# Design review: a minibinder for an MXAN-0049 domain immunity protein

The target was an immunity MXAN-0049 domain-containing protein from Gammaproteobacteria, and the binder was a 93-residue helical miniprotein.

Target sequence: MKYWMPWPKKEGLRILADIKIDYFNQKTYVDSTHKDSEIIGDLNVDYPLFSGIAGQVFSQRLINKIAKFDPEGVTFQPIKLKLPDGSVNNNWCKIVVSAHVDCIDFKRSELDLDEETGLIDFVDKLVLNEEKADRAGYDIFRLHGRFTSIVVSDRIKQAIESVNPIGIRFKPTDGSDPDWY

Starting binder sequence: RRRRDDDDDVPQSLREVIDLVVTLFSRVHPDVDRARIRTLVKAAARGRFSPEAIAILEGLSDDALLTLLSILFNFGLDVQLEDVREIRAEARR

Predicted structure:
């Protein structure tokens, strides 16, 4: 099965703002009313970058397509964005992905390791072992040894693309792209 | 290394991700030493807390701890609050 790495487009929405996380209620509040806050791009984007949110953020319409598969180990946390005019935008959730799958093809991937931690520092080209990924059976997962990377199954990628999403692209993980980085 | 314009805003290296986490934390708790938080983030990323990392956890206020746990949770680095409270309670006896 093919697996894909979601990636933001440069024309996408970027938000620098104050972040507050309600740990017990699993909600995120983003306050963009302060003088140091910035909103760059249009709010109609499906895959924004929030500078204060380290995880993946999807629009509600992407989440509606993803949620139909009931992906194991995935939690959708609402984001409440307070805009400069004082209104609240609720268009996005962050996706918390708990599964860490050991499926990196180290022979075909081009990686730099951090010697201190043993973790992957930098990825020039990501290639997955599809047999290992298939055996794990997750639709959305993180990579063991590279926790910052999120990978989606082909059916999740197809479901997302079915809505003609704004601001997202997908990098292949099958080694077919010689210029992956 | 080759880079595309749309890739410039996404953290690519482990160092960049750790720097981001430390920066986010420091905006809320600027009085906490950044090197100590960096040690905690590395420990969480490896899934193993050294005695040094445990001592740093013991020294955090409850608000600082919750901030850190919330940020780590975004990466699927689920460090349970109850486990940390147990560690801190044992250290104080």
């Amino acid at each position: 099965m093919k697996y894909w790495m979601p990636w933001p487009k440069k024309e996408g929405l970027r938000i620098l703002a104050d972040i507050k996380i309600d740990y017990f209620n699993q909600k995120t509040y983003v306050d963009s009313t302060h003088k140091d806050s910035e909103i760059i791009g249009d709010l109609n984007v499906d895959y924004p970058l929030f500078s204060g949110i380290a995880g993946q953020v999807f629009s509600q319409r992407l989440i509606n397509k993803i949620a139909k598969f009931d992906p194991e180990g995935v939690t959708f946390q609402p984001i409440k964005l307070k805009l400069p005019d004082g209104s609240v935008n609720n268009n996005w959730c962050k996706i918390v992905v708990s599964a860490h799958v050991d499926c990196i093809d180290f022979k075909r991937s081009e990686l730099d390791l951090d010697e201190e931690t043993g973790l992957i520092d930098f990825v020039d080209k990501l290639v997955l072992n599809e047999e290992k990924a298939d055996r794990a059976g997750y639709d959305i997962f993180r990579l063991h040894g590279r926790f910052t990377s999120i990978v989606v199954s082909d059916r999740i990628k197809q479901a997302i693309e079915s809505v003609n999403p704004i601001g997202i692209r997908f990098k292949p993980t099958d080694g077919s792209d010689p210029d992956w980085y | 290394r080759r880079r595309r314009d749309d890739d410039d805003d996404v953290p690519q290296s482990l160092r960049e991700v750790i720097d981001l986490v430390v920066t986010l934390f420091s905006r809320v708790h600027p009085d906490v030493d950044r090197a100590r938080i960096r040690t905690l983030v590395k420990a969480a990323a490896r899934g193993r807390f050294s005695p040094e990392a445990i001592a740093i956890l013991e020294g955090l206020s409850d608000d600082a701890l919750l901030t850190l746990l919330s940020i780590l949770f975004n990466f699927g680095l689920d460090v349970q609050l109850e486990d940390v409270r147990e560690i801190r309670a044992e250290a104080r006896r």

The site had two main regions. Binder helices 1 and 2 lay against the target's Leu119, Asp121 and Phe147, while helix 4 reached across to the target's Ile21, Tyr23, Phe24, Lys94 and Val96. The binder's charged N-terminal tail ran past the target's Trp7 and Tyr181.

All structures and binding changes here were computed, and none was measured. Each mutant was compared with the parent sequence, meaning the best design up to that point.

## 1. Positions 45, 58 and 70

The first mutant put methionine in place of Ala45, alanine in place of Glu58 and isoleucine in place of Ser70. Ala45 had rested on the target's Phe147 and Ser70 on its Ile21, while Glu58 had no lasting contact.

Predicted binding was weaker, and the parent stayed. The mutant could not be placed reliably on the target. Two small interface residues had grown, so crowding was a possible cause.

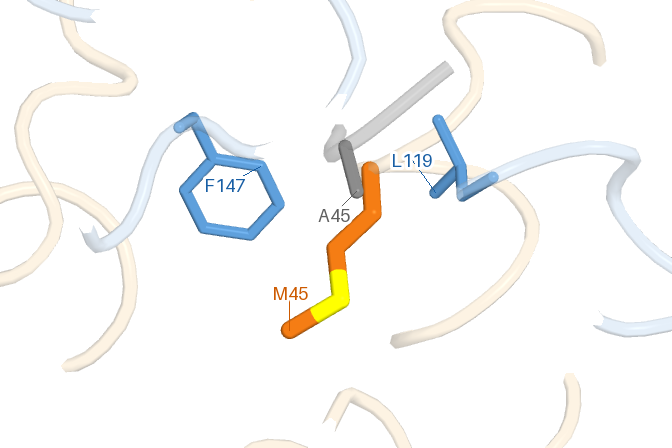
Methionine (orange) in place of binder Ala45 (gray), with the target's Leu119 and Phe147 (blue). The close-ups each come from a single predicted structure, whose polar contacts are dashed; the description keeps to bonds found in a majority of the models.

## 2. Positions 10, 15 and 24

Alanine went in place of Val10, lysine in place of Arg15 and serine in place of Leu24. The old residues had touched the target's Leu49, Asp121 and Gly52, respectively, Arg15 through a backbone hydrogen bond.

The modelled interaction was essentially unchanged, so the parent was kept. Ala10 grazed the target's Trp7, Lys15 held no contact, and Ser24 hydrogen-bonded to the target's Tyr23. Gains and losses may have cancelled.

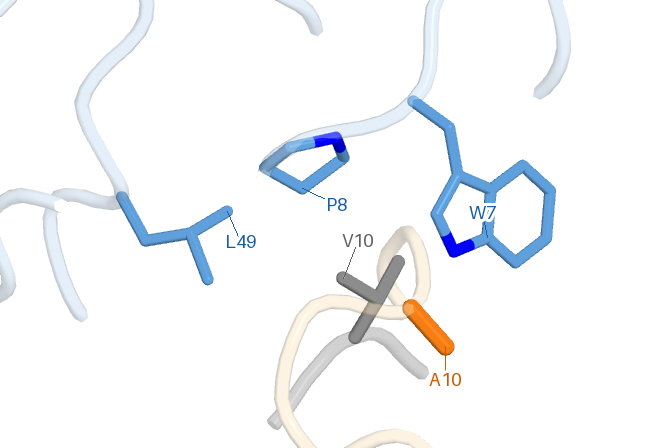
Alanine in place of binder Val10, with the target's Trp7, Pro8 and Leu49.

## 3. Positions 28, 42 and 74

This mutant carried glutamine in place of Val28, valine in place of Lys42 and aspartate in place of Asn74. Val28 had made no steady contact. Lys42 had paired with the target's Glu116 and leaned on its Thr117, and Asn74 had hydrogen-bonded to its Lys94.

The mutant was predicted to bind more tightly and became the parent sequence. Asp74 formed a salt bridge with the target's Lys94 and a backbone hydrogen bond to its Arg142. Val42 kept only the Thr117 contact, and Gln28 remained unengaged. An acid facing a lysine was a plausible source of the gain, although it was not tested alone.

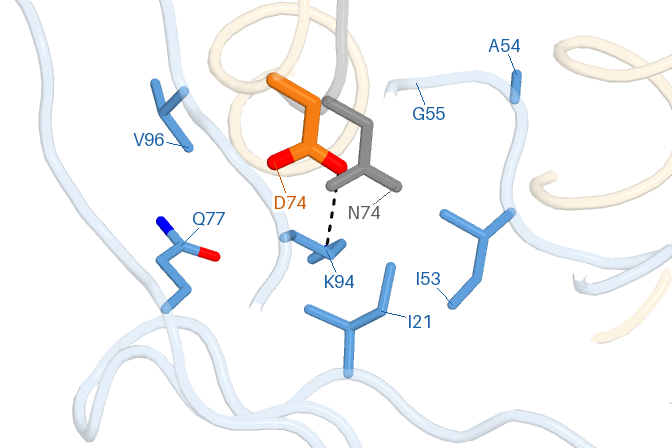
Aspartate in place of binder Asn74, with target residues including Ile21, Gln77, Lys94 and Val96.

## 4. Positions 2, 6 and 75

The mutations were glutamine in place of Arg2, tyrosine in place of Asp6 and isoleucine in place of Phe75. Arg2 had brushed the target's Tyr181, and Asp6 had touched its Lys10. Phe75 had packed against the target's Ala54, Arg142, Phe147 and Thr148.

Predicted binding stayed about level, and the parent stood. Neither new tail residue engaged the target, while Ile75 still reached its Ala54 and Phe147. An aromatic ring therefore seemed dispensable at position 75.

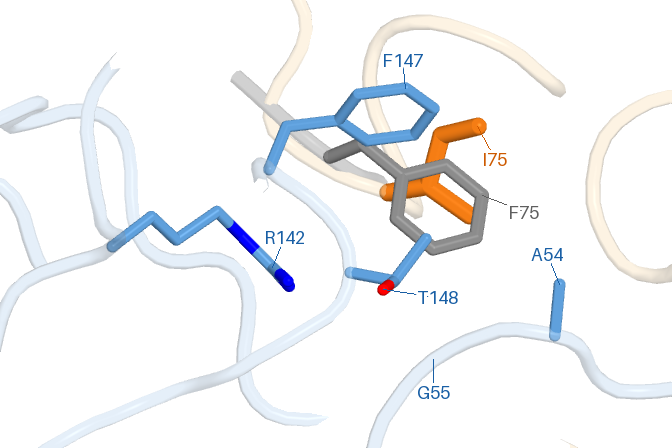
Isoleucine in place of binder Phe75, with the target's Ala54, Gly55, Arg142, Phe147 and Thr148.

## 5. Positions 11, 20 and 45

Tyrosine was put in place of Pro11, histidine in place of Leu20 and leucine in place of Ala45. Only Ala45 had been in steady contact, with the target's Leu119 and Phe147.

This mutant came out behind in the prediction and was dropped. Tyr11 skimmed the target's Arg146 and Thr148, and His20 met its Gly52. Leu45 found no partners beyond those of alanine, and binder Leu14 lost the target's Thr148. Extra bulk at position 45 may have disturbed the neighboring packing.

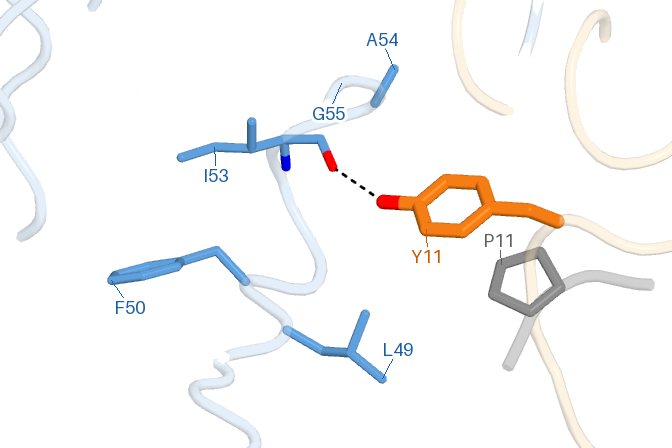
Tyrosine in place of binder Pro11, with target residues including Leu49, Phe50 and Ile53.

## 6. Positions 4, 73 and 77

Here methionine stood in place of Arg4, alanine in place of Phe73 and tyrosine in place of Leu77. Arg4 had hydrogen-bonded to the backbone of the target's Tyr181, close to the like charge of its Arg169. Phe73 had packed on the target's Val96, and Leu77 on its Phe147.

The modelled interaction got weaker, leaving the parent in place. Met4 hardly reached the target's Tyr181 and Ala73 hardly reached its Val96, though Tyr77 kept Phe147 and added His100. Losing the ring at position 73 probably removed useful nonpolar packing.

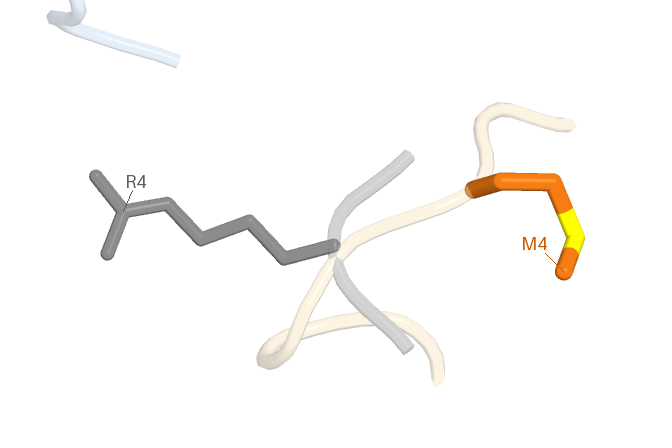
Methionine in place of binder Arg4, with the old binder laid onto the new pose and no target residue near enough to draw.

## 7. Positions 6, 74 and 75

This mutant had phenylalanine in place of Asp6, glutamate in place of Asp74 and valine in place of Phe75. Asp6 had touched the target's Lys10 and Asp74 had paired with its Lys94. Phe75 had lain among the target's Ala54, Arg142, Phe147 and Thr148.

Predicted binding was stronger, and all three mutations were carried forward. The binder shifted on the target. Glu74 gave up the salt bridge to lie against the target's Ile19 and Ile53, Val75 kept only Phe147, and Phe6 made no steady contact. Binder Phe73 gained the target's Ile21 and Gln77, and binder Leu69 gained its Tyr23. A smaller residue at 75 may have let helix 4 settle better.

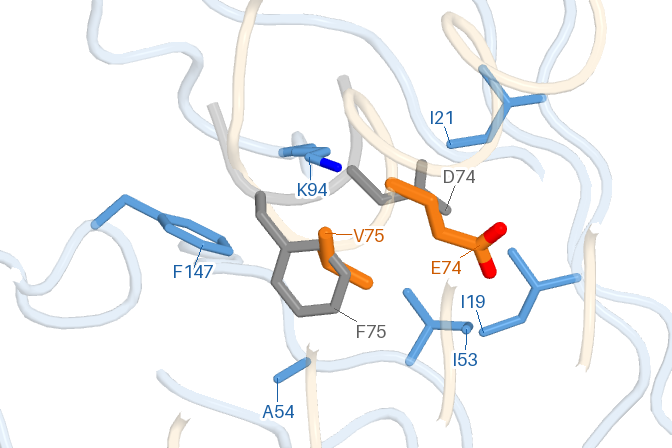
Glutamate in place of binder Asp74 and valine in place of Phe75, with the old binder laid onto the new pose near the target's Ile19, Ile53, Lys94 and Phe147.

## 8. Positions 14, 63 and 85

Isoleucine went in place of Leu14, glutamate in place of Asp63 and phenylalanine in place of Arg85. Leu14 had nestled among the target's Leu119, Ile120, Asp121 and Phe147, with backbone hydrogen bonds to Asp121. The other two had no steady contacts.

The mutant was predicted to bind more weakly and was set aside. Ile14 kept leucine's contacts and added the target's Arg146 and Thr148, while Glu63 and Phe85 stayed unengaged. These contacts did not explain the loss, though isoleucine's branch near the backbone may have fitted less well.

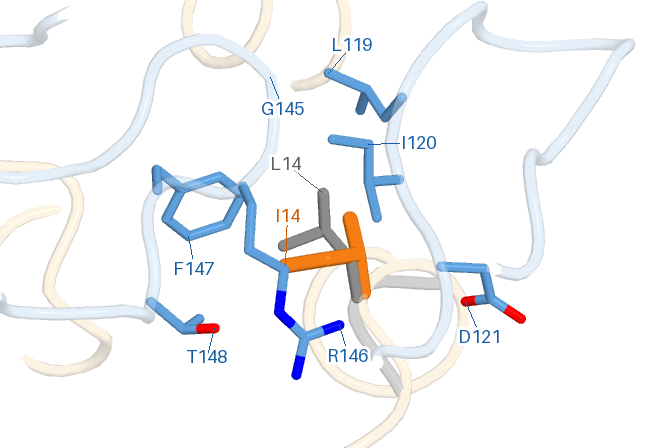
Isoleucine in place of binder Leu14, with target residues including Leu119, Asp121, Arg146 and Phe147.

## 9. Positions 3, 14 and 46

The mutations were alanine in place of Arg3, serine in place of Leu14 and asparagine in place of Arg46. Arg3 had grazed the target's Phe122 and Tyr181, and Leu14 had sat by its Leu119 and Phe147. Arg46 had touched the target's Leu119 and hydrogen-bonded to the backbone of its Thr117.

The modelled interaction got much weaker, and the parent was retained. The binder moved, Ala3 lost touch, and Asn46 lost the bond to the target's Thr117. Ser14 still met the target's Leu119 and Phe147, but a small polar side chain probably covered these hydrophobic residues poorly.

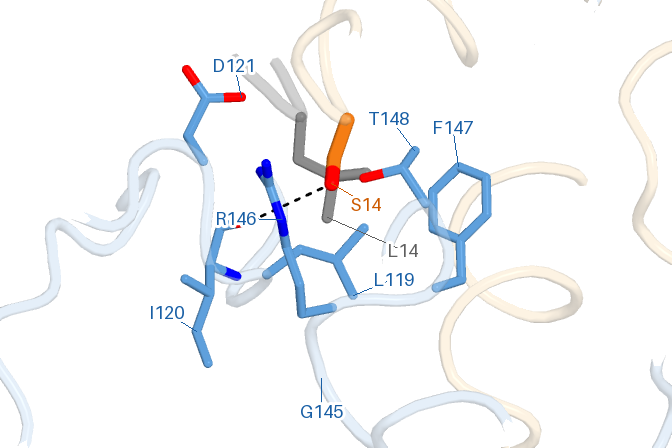
Serine in place of binder Leu14, with target residues including Leu119, Ile120, Asp121 and Phe147.

## 10. Positions 2, 7 and 45

Histidine was put in place of Arg2, glutamine in place of Asp7 and leucine in place of Ala45. Arg2 had made glancing contacts around the target's Phe122, and Asp7 had touched its Lys10. Ala45 had rested on the target's Leu119 and Phe147.

The mutant fell far behind in the prediction and was discarded. No dependable arrangement of the complex emerged. Enlarging Ala45 was again a suspect, though the tail mutations could have contributed.

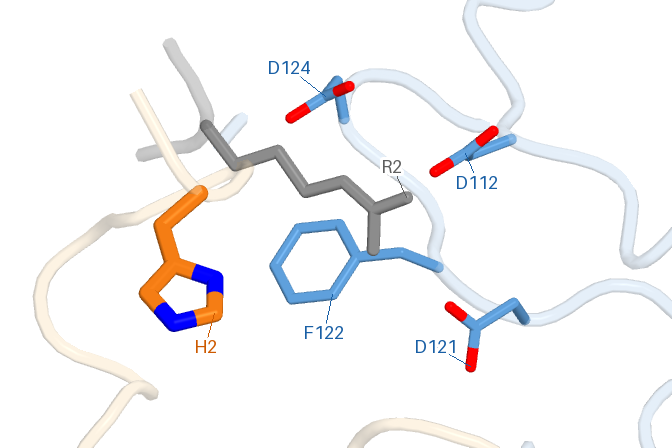
Histidine in place of binder Arg2, laid onto the earlier design's pose beside the target's Asp112, Asp121, Phe122 and Asp124.

## 11. Positions 5, 8 and 73

This mutant carried tryptophan in place of Asp5, leucine in place of Asp8 and threonine in place of Phe73. Asp5 had bonded to the target's Trp7 and Arg169, and Asp8 had brushed Trp7. Phe73 had spanned the target's Ile21, Tyr23, Gln77 and Val96.

The mutations were predicted to destabilize the complex and were not kept. The binder shifted, and neither Trp5 nor Leu8 found a partner. Thr73 touched the target's Ile21 and hydrogen-bonded to its Tyr23, but no longer reached Gln77 or Val96. Like alanine, it was probably too small for this patch.

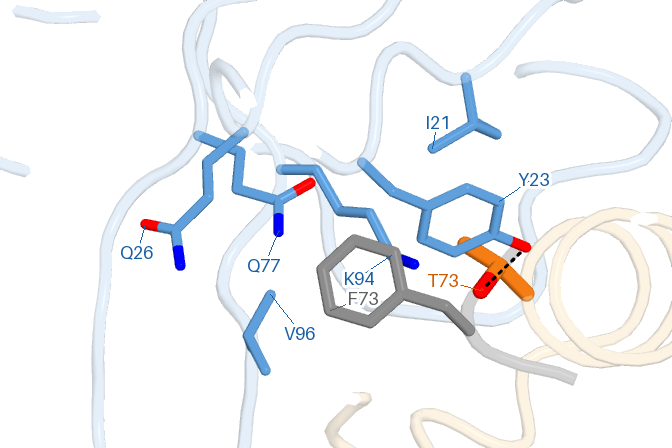
Threonine in place of binder Phe73, with target residues including Ile21, Tyr23, Gln77 and Val96.

## 12. Positions 24, 75 and 76

Proline went in place of Leu24, histidine in place of Val75 and arginine in place of Gly76. Leu24 had no steady contact, Val75 had touched the target's Phe147, and Gly76 had made a backbone hydrogen bond to its Arg142.

Predicted binding was far weaker, so the parent stayed. The binder's position on the target became uncertain. Proline could have disrupted helix 1, and arginine could have strained the turn after helix 4 or repelled the target's Arg142.

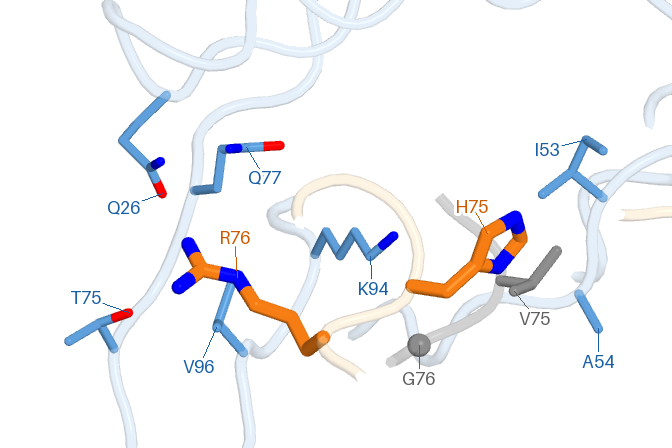
Arginine in place of binder Gly76 and histidine in place of Val75, laid onto the earlier design's pose near the target's Ile53, Ala54, Lys94 and Val96.

## 13. Positions 75, 77 and 78

Here leucine stood in place of Val75, histidine in place of Leu77 and asparagine in place of Asp78. Val75 and Leu77 had both packed on the target's Phe147, and Asp78 on its Val96.

The mutant was predicted to bind much more weakly and was dropped. Leu75 kept the target's Phe147 and added its Ala54, but His77 and Asn78 only grazed its His100 and Ser98, respectively. Binder Phe73 also lost the target's Ile21. Poorer hydrophobic packing may have outweighed the salt bridge that formed between binder Glu74 and the target's Lys94.

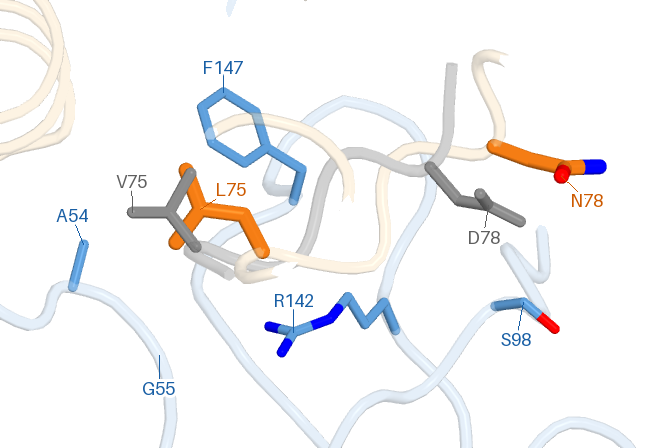
Leucine in place of binder Val75 and asparagine in place of Asp78, with the old binder laid onto the new pose near the target's Ala54, Ser98, Arg142 and Phe147.

## 14. Positions 7, 45 and 69

The mutations were alanine in place of Asp7, methionine in place of Ala45 and valine in place of Leu69. Asp7 had touched the target's Lys10, Ala45 its Leu119 and Phe147, and Leu69 its Tyr23.

The modelled interaction weakened sharply, and the parent stood. Ala7 brushed the target's Leu49, while Met45 and Val69 kept their predecessors' partners. Such modest contact changes did not account for the drop, but it fitted the pattern of losses with larger residues at 45.

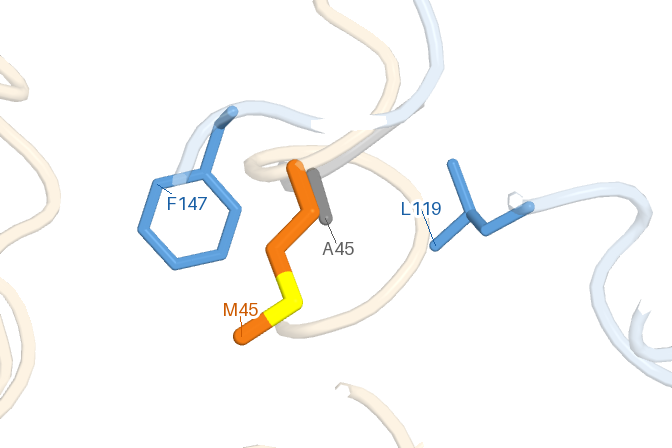
Methionine in place of binder Ala45, with the target's Leu119 and Phe147.

## 15. Positions 7, 11 and 63

This mutant had alanine in place of Asp7, asparagine in place of Pro11 and glutamate in place of Asp63. Only Asp7 had held a contact, with the target's Lys10.

It came out ahead in the prediction and became the parent sequence. Asn11, just before helix 1, packed against the target's Trp7, Phe122 and Tyr181 and hydrogen-bonded to its Arg146 and the backbone of its Val123. Ala7 just reached the target's Arg14, and Glu63 stayed free. Asn11 was the likeliest contributor, since its compact amide can both donate and accept hydrogen bonds, unlike the side chains of proline and, at this spot, the bulky tyrosine.

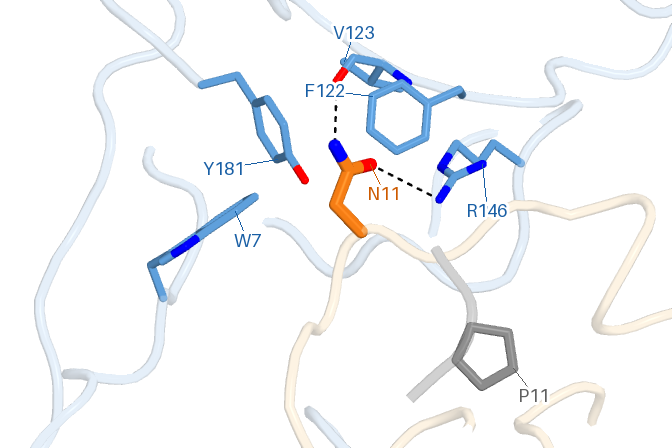
Asparagine in place of binder Pro11, with the old binder laid onto the new pose near the target's Trp7, Phe122, Val123, Arg146 and Tyr181.

## 16. Positions 7, 11 and 45

Aspartate went in place of Ala7, proline in place of Asn11 and methionine in place of Ala45. Ala7 had grazed the target's Arg14, Asn11 had bonded to its Val123 and Arg146, and Ala45 had rested on its Leu119 and Phe147.

The mutations were predicted to destabilize the complex greatly, and the parent was kept. Asp7 made only glancing contacts, Pro11 lost all of asparagine's, and Met45 gained no partner. The binder shifted, and its Phe73 left the target's Tyr23 and Gln77. Lost hydrogen bonds and crowding at 45 may both have contributed.

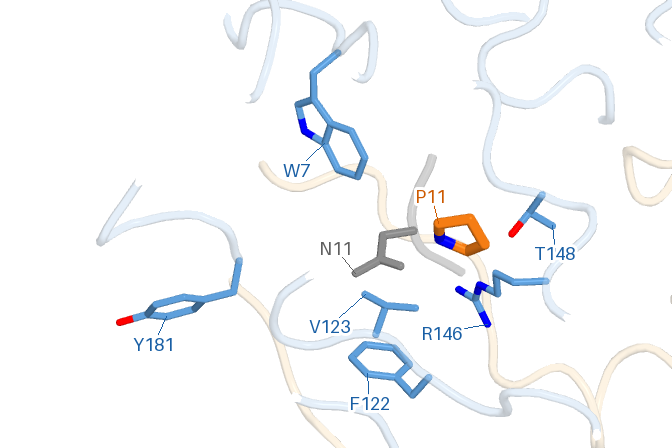
Proline in place of binder Asn11, with target residues including Trp7, Phe122, Val123 and Arg146.

## The resulting design

Mutant 15 was the best overall, with a confidently modelled interface and far stronger predicted binding than the start. It differed from the starting binder by Phe6, Ala7, Asn11, Gln28, Val42, Glu63, Glu74 and Val75.

Final binder sequence: RRRRDFADDVNQSLREVIDLVVTLFSRQHPDVDRARIRTLVVAAARGRFSPEAIAILEGLSDEALLTLLSILFEVGLDVQLEDVREIRAEARR

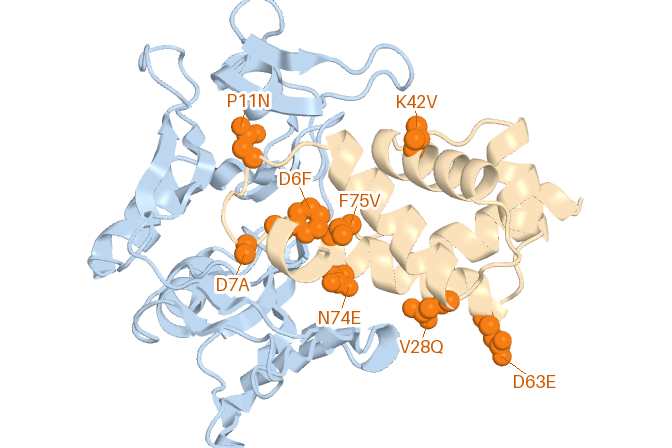
The whole final complex, with the target in pale blue, the binder in pale orange and the side chains that differ from the start as orange spheres.

## What the predictions favored

Because mutations came in groups, these preferences were inferences. The predictions favored close hydrophobic packing around the target's Leu119 and Phe147: leucine at binder position 14, alanine at 45, a compact valine at 75 and leucine at 77. On the target's Ile21, Tyr23 and Val96 patch, they favored a large ring, binder Phe73, with glutamate beside it at 74.

The favored polar contacts came from binder Asn11 to the target's Val123 and Arg146, and from binder residues 13 to 15 to its Asp121. Binder Arg46 and Gly76 added hydrogen bonds to the target's Thr117 and Arg142. The tail before position 10 held no steady contact in the final model.

The clearest thing to avoid was bulk at position 45, where every mutant with leucine or methionine came out behind in the prediction. So did every mutant that shrank Phe73 or replaced Leu14 or Leu77, even when the new residue touched more of the target.